The target is an exosome protein from a Candidatus Woesearchaeota archaeon: MKLAHAILITVFAKEEESLAAVKEGLVALLAFDNPENENIMIEQRIATGFNERRISIFSTKLSKERHTFQFIRRLIGLISKKDMARIRKELESRVDEECNFFLRFEKGPWNEGRKLVLTDSGECYHIRMSVAAFPAKREVALAVLRELL

The starting design is a 94-residue helical minibinder: MVDKEKWEKFLEGLSKEEIVFVLEFLADEGEEVGDKEEALELLEAVIDYAGKVINKSKAEKLKKKIKKTFENVDPEEFFKNVKKNIREFFDELQ

Predicted complex (target, then binder):
């Protein structure tokens, strides 16, 4: 049973941060040791931010059923019991009319110790999951997520 | 000076939720730097883009609210209000 059509993972890197460390953190979040062997590409975009300093955004999109399934299964296993309870409680606010489901996890704890900590901050790994709801309605997506989580 | 063209390229293809994520990132970064003027310029560039691709009326409302707060408060209060207004903007898009 397909759970998601696609998953987009996004993270910012400031000029003073190690781009390699942030990129490694993104790769480590994926359920795959070598994304290139799976044809999973990591895209980088660059803008000029505060004080003429570089801001990078790294993003990757999972669209194959095997990739989305493995990512979701691993992610659920890593989320703490406390944070999972919070996600379930907040589920209505995390799903939009287009059946997208949103999560954010703190950059620091993940980069330093591979610990997922739920956050509302912009200093995060941002996850957008396009829920496979049939029909494609928000209430159906919510039902799918209630069964999954 | 904000390079509006480069920011539009940076934002291209992002969903409304991801544009809101960019706004929240800029607000957090602006608070850390403590520079209201540069934060306003960067935020306005992204809000103007949101007006083009999401909702012009609501983006203009957000911009006006942020500018109104800018003149009357210290940086810490400014960024607190900016984050609140970004959250309200997102909620109004639902």
């Amino acid at each position: 049973m397909k759970l998601a059509h696609a998953i987009l993972i996004t993270v910012f890197a400031k000029e003073e941060e190690s781009l390699a460390a942030v990129k490694e953190g993104l790769v480590a979040l994926l359920a795959f040791d070598n994304p290139e062997n799976e044809n999973i590409m990591i895209e980088q975009r660059i803008a000029t931010g505060f004080n003429e300093r570089r801001i990078s955004i790294f993003s990757t999109k999972l669209s194959k059923e095997r990739h989305t399934f493995q990512f979701i299964r691993r992610l659920i296993g890593l989320i703490s019991k406390k944070d999972m309870a919070r996600i379930r409680k907040e589920l209505e606010s995390r799903v939009d009319e287009e059946c997208n489901f949103f999560l954010r996890f703190e950059k620091g704890p993940w980069n330093e110790g591979r610990k997922l900590v739920l956050t509302d901050s912009g200093e995060c790994y941002h996850i957008r999951m396009s829920v496979a709801a049939f029909p494609a309605k928000r209430e159906v997506a919510l039902a799918v997520l209630r069964e999954l989580l | 000076m904000v390079d509006k063209e480069k920011w539009e390229k940076f934002l291209e293809g992002l969903s409304k939720e991801e544009i809101v994520f960019v706004l929240e990132f800029l607000a957090d970064e602006g608070e850390e730097v403590g520079d209201k003027e540069e934060a306003l310029e960067l935020l306005e560039a992204v809000i103007d883009y949101a007006g083009k691709v999401i909702n012009k009326s609501k983006a203009e409302k957000l911009k006006k609210k942020i500018k109104k707060t800018f003149e009357n408060v210290d940086p810490e209060e400014f960024f607190k209000n900016v984050k609140k207004n970004i959250r309200e903007f997102f909620d109004e898009l639902q």

The site lies on the target's strands and neighbouring loops. It combines nonpolar side chains, including F12, F50, I55, I57 and F102, with the basic residues K14, R45, R104 and R128. The binder meets it mainly through its first three helices. All structures and changes in binding described here are computational estimates, and none has been checked by experiment. Each design is made from and compared with the current lead, initially the starting design.

## Design 1: G30->N

Binder G30, in helix 2, only grazes target F50. Replacing it with asparagine leaves predicted affinity about the same, and the edit is not kept. N30 rests against F50, but binder F10 and E32 lose contacts, which may offset the gain.

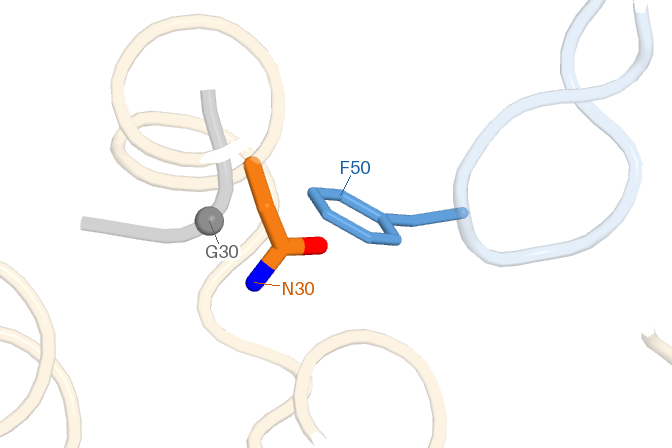
G30->N beside target F50, with the old side chain in gray, the new one in orange and target residues in blue. Each close-up shows one of several predicted models, with close polar atoms joined by dashes; the text counts only contacts that most of the models share.

## Design 2: F25->L

Leucine replaces binder F25, a helix 2 ring lying against target F12, K14 and I55. Predicted affinity hardly moves, so the current lead stands. L25 retains K14 and I55 but no longer reaches F12, suggesting that a smaller hydrophobic side chain can do much of the ring's work.

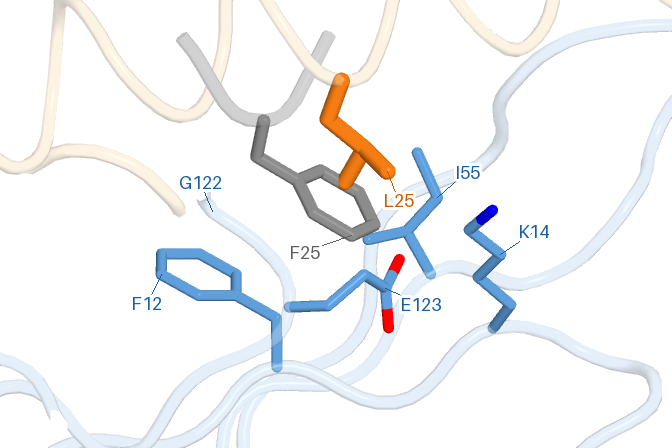
F25->L with target F12, K14, I55, G122 and E123.

## Design 3: S15->R

Binder S15, in the loop before helix 2, makes only marginal contact with target R128. Arginine here is expected to make little difference to affinity and is not retained. R15 lies against R128, where repulsion between the two positive charges may cancel the added packing.

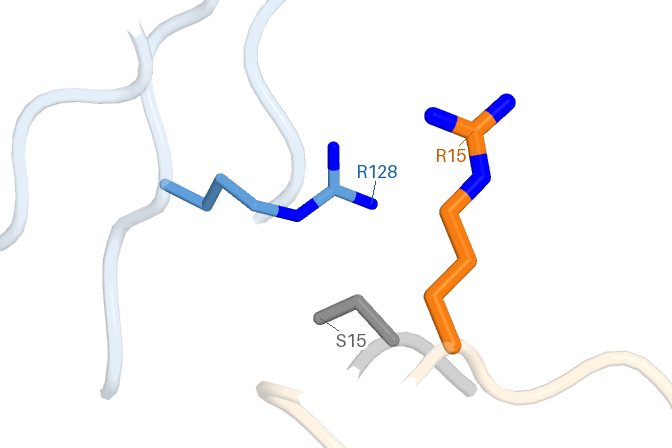
S15->R beside target R128.

## Design 4: E29->K

This edit reverses the charge of binder E29 in helix 2, which touches target F50, forms a salt bridge with K14 and sits near the like-charged E16. Predicted affinity decreases, and glutamate stays. K29 pairs with target E16 while still touching K14 and F50, so the likely cost is trading attraction to K14 for two neighbouring lysines.

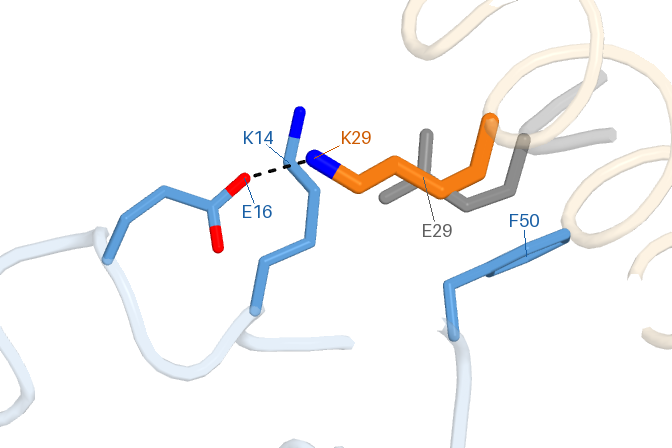
E29->K with target K14, E16 and F50.

## Design 5: E17->D and F21->L

Both edits shrink helix 2 side chains: binder E17 contacts target F102, and binder F21 covers target F12, G122, C124 and H126. Together they are expected to enhance affinity, and this design becomes the current lead.

D17 keeps F102 and adds a hydrogen bond to target H126 and a salt bridge with R128, which binder E18 gives up. L21 settles against target T10, F12 and H126. The smaller pair may fit the strands more closely, although neither edit can be credited alone.

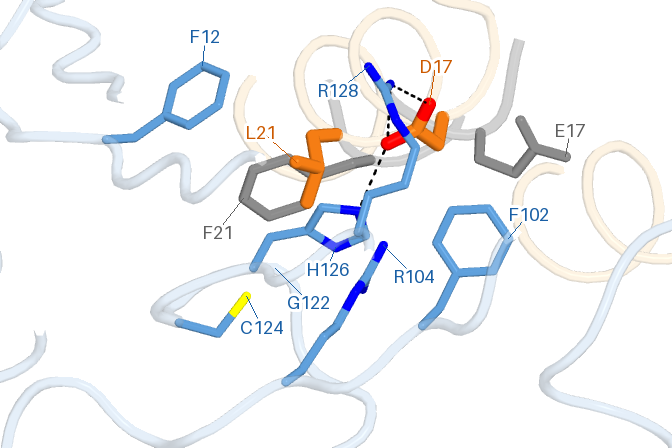
F21->L and E17->D with target F12, F102, H126 and R128 among the surrounding residues.

## Design 6: R87->Y

Binder R87, in helix 5, touches target D120 and lies near the positively charged R104. With tyrosine in its place, predicted affinity is essentially unchanged, and the edit is dropped. Y87 still contacts D120, so the repulsion it removes was probably of little consequence.

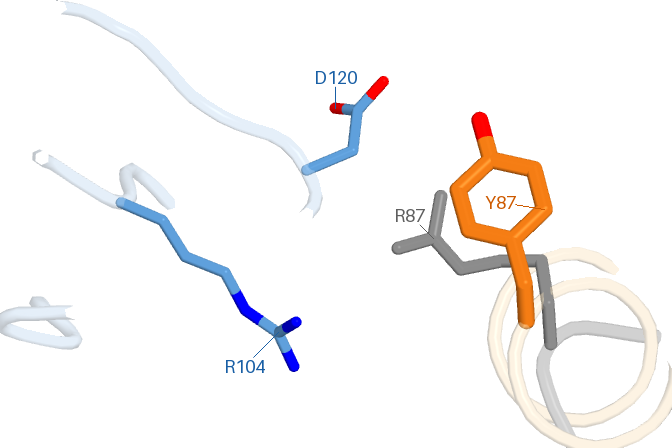
R87->Y with target R104 and D120.

## Design 7: F10->H and F25->L

Binder F10, in helix 1, lies across target R45, I46, A47 and I57, and its backbone hydrogen-bonds to R45. Binder F25 contacts target F12, K14 and I55. Predicted affinity decreases sharply, and both edits are discarded.

H10 hydrogen-bonds to the target I46 backbone but packs only against A47, whereas L25 keeps its partners. Since F25->L alone is neutral in design 2, the more polar histidine is the likelier cause.

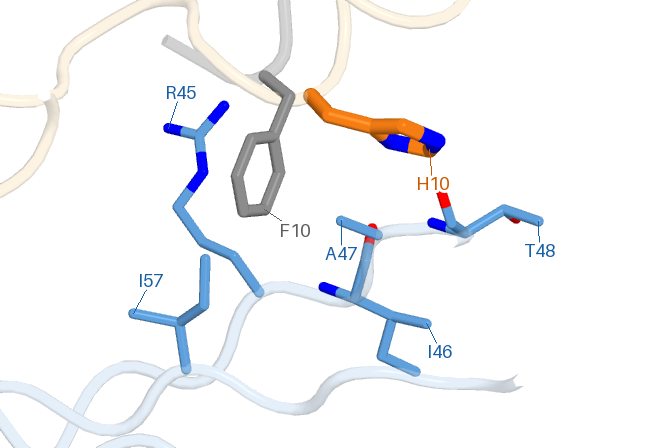
F10->H with target R45, I46, A47, T48 and I57.

## Design 8: W7->L and L14->A

In helix 1, binder W7 rests on target A47 and I55 and hydrogen-bonds to the T48 backbone. Binder L14, in the following loop, touches target R45. Shrinking both is expected to reduce affinity, so the current lead is kept. Neither L7 nor A14 holds a stable contact with the target, which probably explains the loss, though their shares cannot be separated.

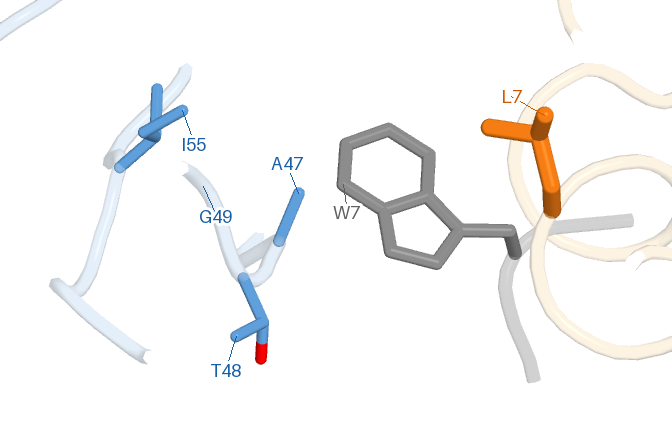
W7->L with target A47, T48, G49 and I55.

## Design 9: D17->E and E29->Q

One edit lengthens binder D17, which engages target F102, H126 and R128. The other neutralizes binder E29, which now touches target K14 and F50 and pairs with R53. Predicted affinity decreases, and neither is carried forward.

E17 keeps the H126 hydrogen bond but moves its salt bridge from target R128 to R104. Q29 touches target F50 and I55 and has no charge to offer R53. Either altered pairing could be responsible.

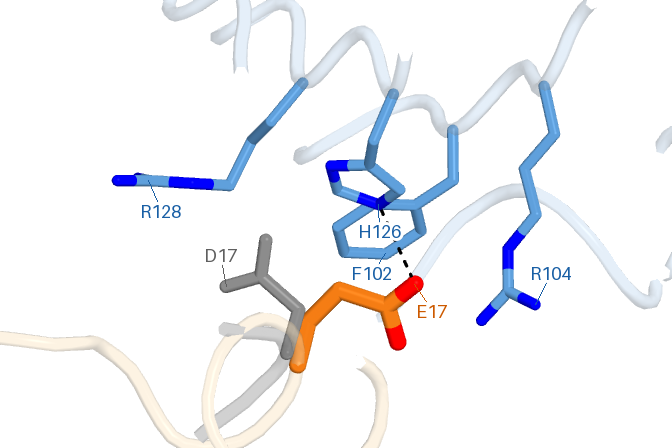
D17->E with target F102, R104, H126 and R128.

## Design 10: F90->W

Binder F90, in helix 5, sits against target F102. Tryptophan is expected to enhance affinity and joins the current lead. W90 has the same partner, so the contacts alone do not explain the gain, but its larger ring may cover F102 more fully.

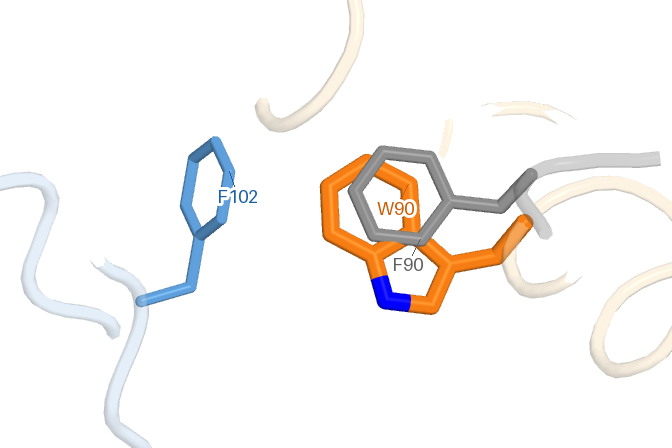
F90->W beside target F102.

## Design 11: V33->K

Lysine replaces binder V33, which lies against target F50 and R53 from helix 2. Predicted affinity decreases, and valine is retained. K33 loses that packing and brings a positive charge close to R53, while the salt bridge from binder E29 to R53 disappears. Repulsion and lost nonpolar contact probably both contribute.

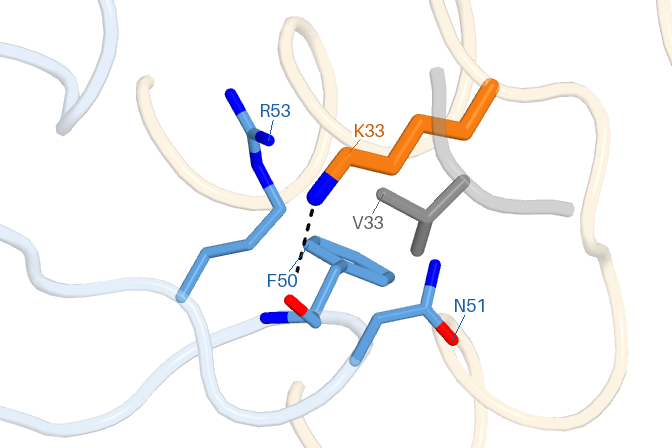
V33->K with target F50, N51 and R53.

## Design 12: L21->E

This edit puts a charge at binder L21, which contacts target T10, F12 and H126. The result is a large decrease in predicted affinity, and leucine stays. E21 gains a salt bridge with target R104 and a hydrogen bond to H126, but these apparently cannot repay the cost of stripping water from a carboxylate beside F12.

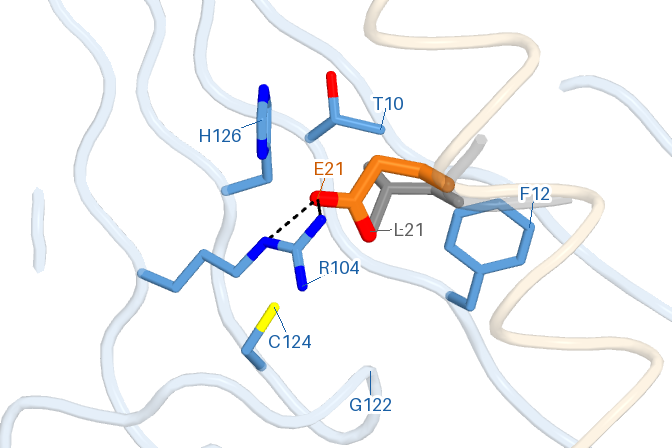
L21->E with target T10, F12, R104, G122, C124 and H126.

## Design 13: D17->E and W90->F

Two binder positions return to their starting residues: D17, which engages target F102, H126 and R128, and W90, which also rests on F102. The pair is expected to reduce affinity greatly and is set aside.

E17 keeps the R128 salt bridge but loses the H126 hydrogen bond and approaches the negatively charged target D96. F90 scarcely reaches F102. Design 10 suggests that removing tryptophan accounts for some of the loss, and the longer acid may add to it.

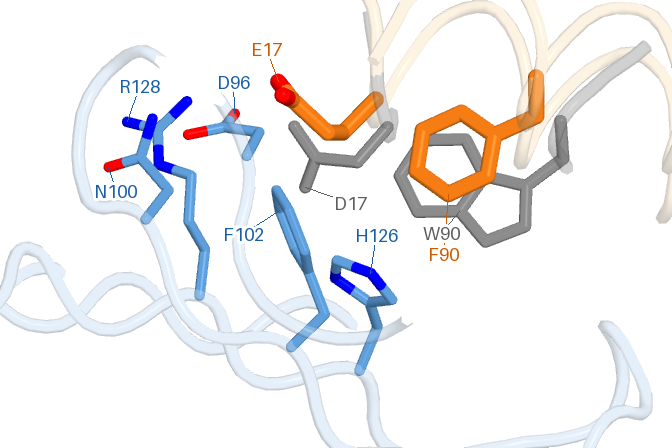
D17->E and W90->F with target D96, N100, F102, H126 and R128.

## Design 14: E29->Y

In the current lead, binder E29 touches target F50 and pairs with R53, while remaining close to the acidic E16. Predicted affinity increases with tyrosine, and the edit is carried forward.

Y29 spreads across target K14, E16, F50, R53 and I55, hydrogen-bonding to target E16 and the backbone of target E15. Binder D28 also gains hydrogen bonds to target S121 and G122. A broad ring with a polar tip seems to fill this mixed surface better than glutamate, lysine or glutamine.

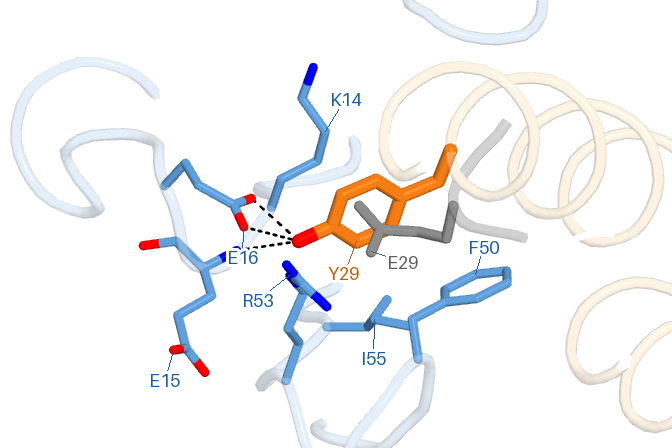
E29->Y with target K14, E15, E16, F50, R53 and I55.

## Design 15: S15->E and E24->D

Binder loop residue S15 now hydrogen-bonds to target R128, and binder E24, in helix 2, forms a salt bridge with target R104. The two edits are expected to enhance affinity, and both are kept.

Binder E15 lies against R128, and D24 preserves the R104 bridge. Extra negative charge near R128 may help, as may a shorter, less flexible acid at position 24, but the contacts offer no clear explanation and neither edit is tested alone.

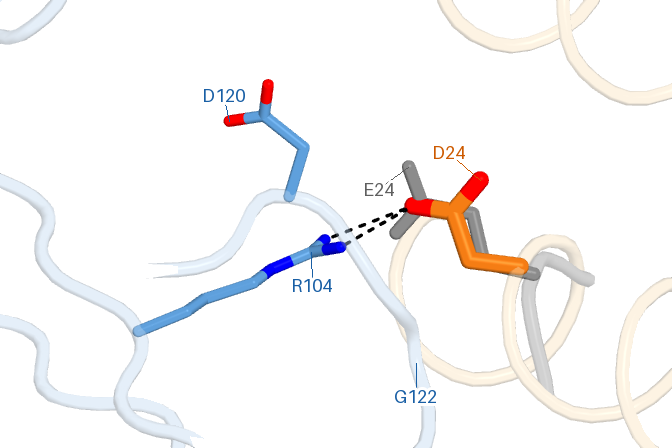
E24->D with target R104, D120 and G122.

## What the target wants from a binder

Design 15 is the best overall, carrying S15->E, E17->D, F21->L, E24->D, E29->Y and F90->W. Its predicted affinity is far higher than that of the starting design, and its interface is modelled with confidence.

Its sequence is: MVDKEKWEKFLEGLEKDEIVLVLDFLADYGEEVGDKEEALELLEAVIDYAGKVINKSKAEKLKKKIKKTFENVDPEEFFKNVKKNIREFWDELQ

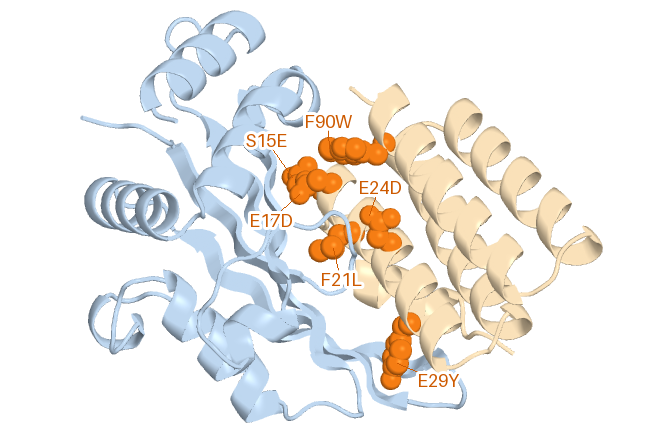
The final complex, with the target in pale blue, the binder in pale orange and side chains that differ from the start as orange spheres.

The predictions favor large aromatic residues at binder positions 7 and 10, along the target strand from R45 to T48, although the evidence comes from paired edits. They also favor tyrosine at 29, between target E16 and F50, and tryptophan at 90, against target F102. Nonpolar side chains suit position 21, with leucine over target F12, and position 33, with valine beside target F50. Position 25 appears to accept phenylalanine or leucine.

Around this packing, the favored designs place acids near the target's arginines: binder D17 at H126 and R128, binder E15 beside R128, and binder D24 at R104, each introduced alongside another edit. The predictions argue against a charge at 21, lysine at 29 or 33, and smaller or more polar replacements for the helix 1 aromatics. A new salt bridge does not by itself raise predicted affinity, particularly when it takes the place of a well-seated hydrophobic side chain.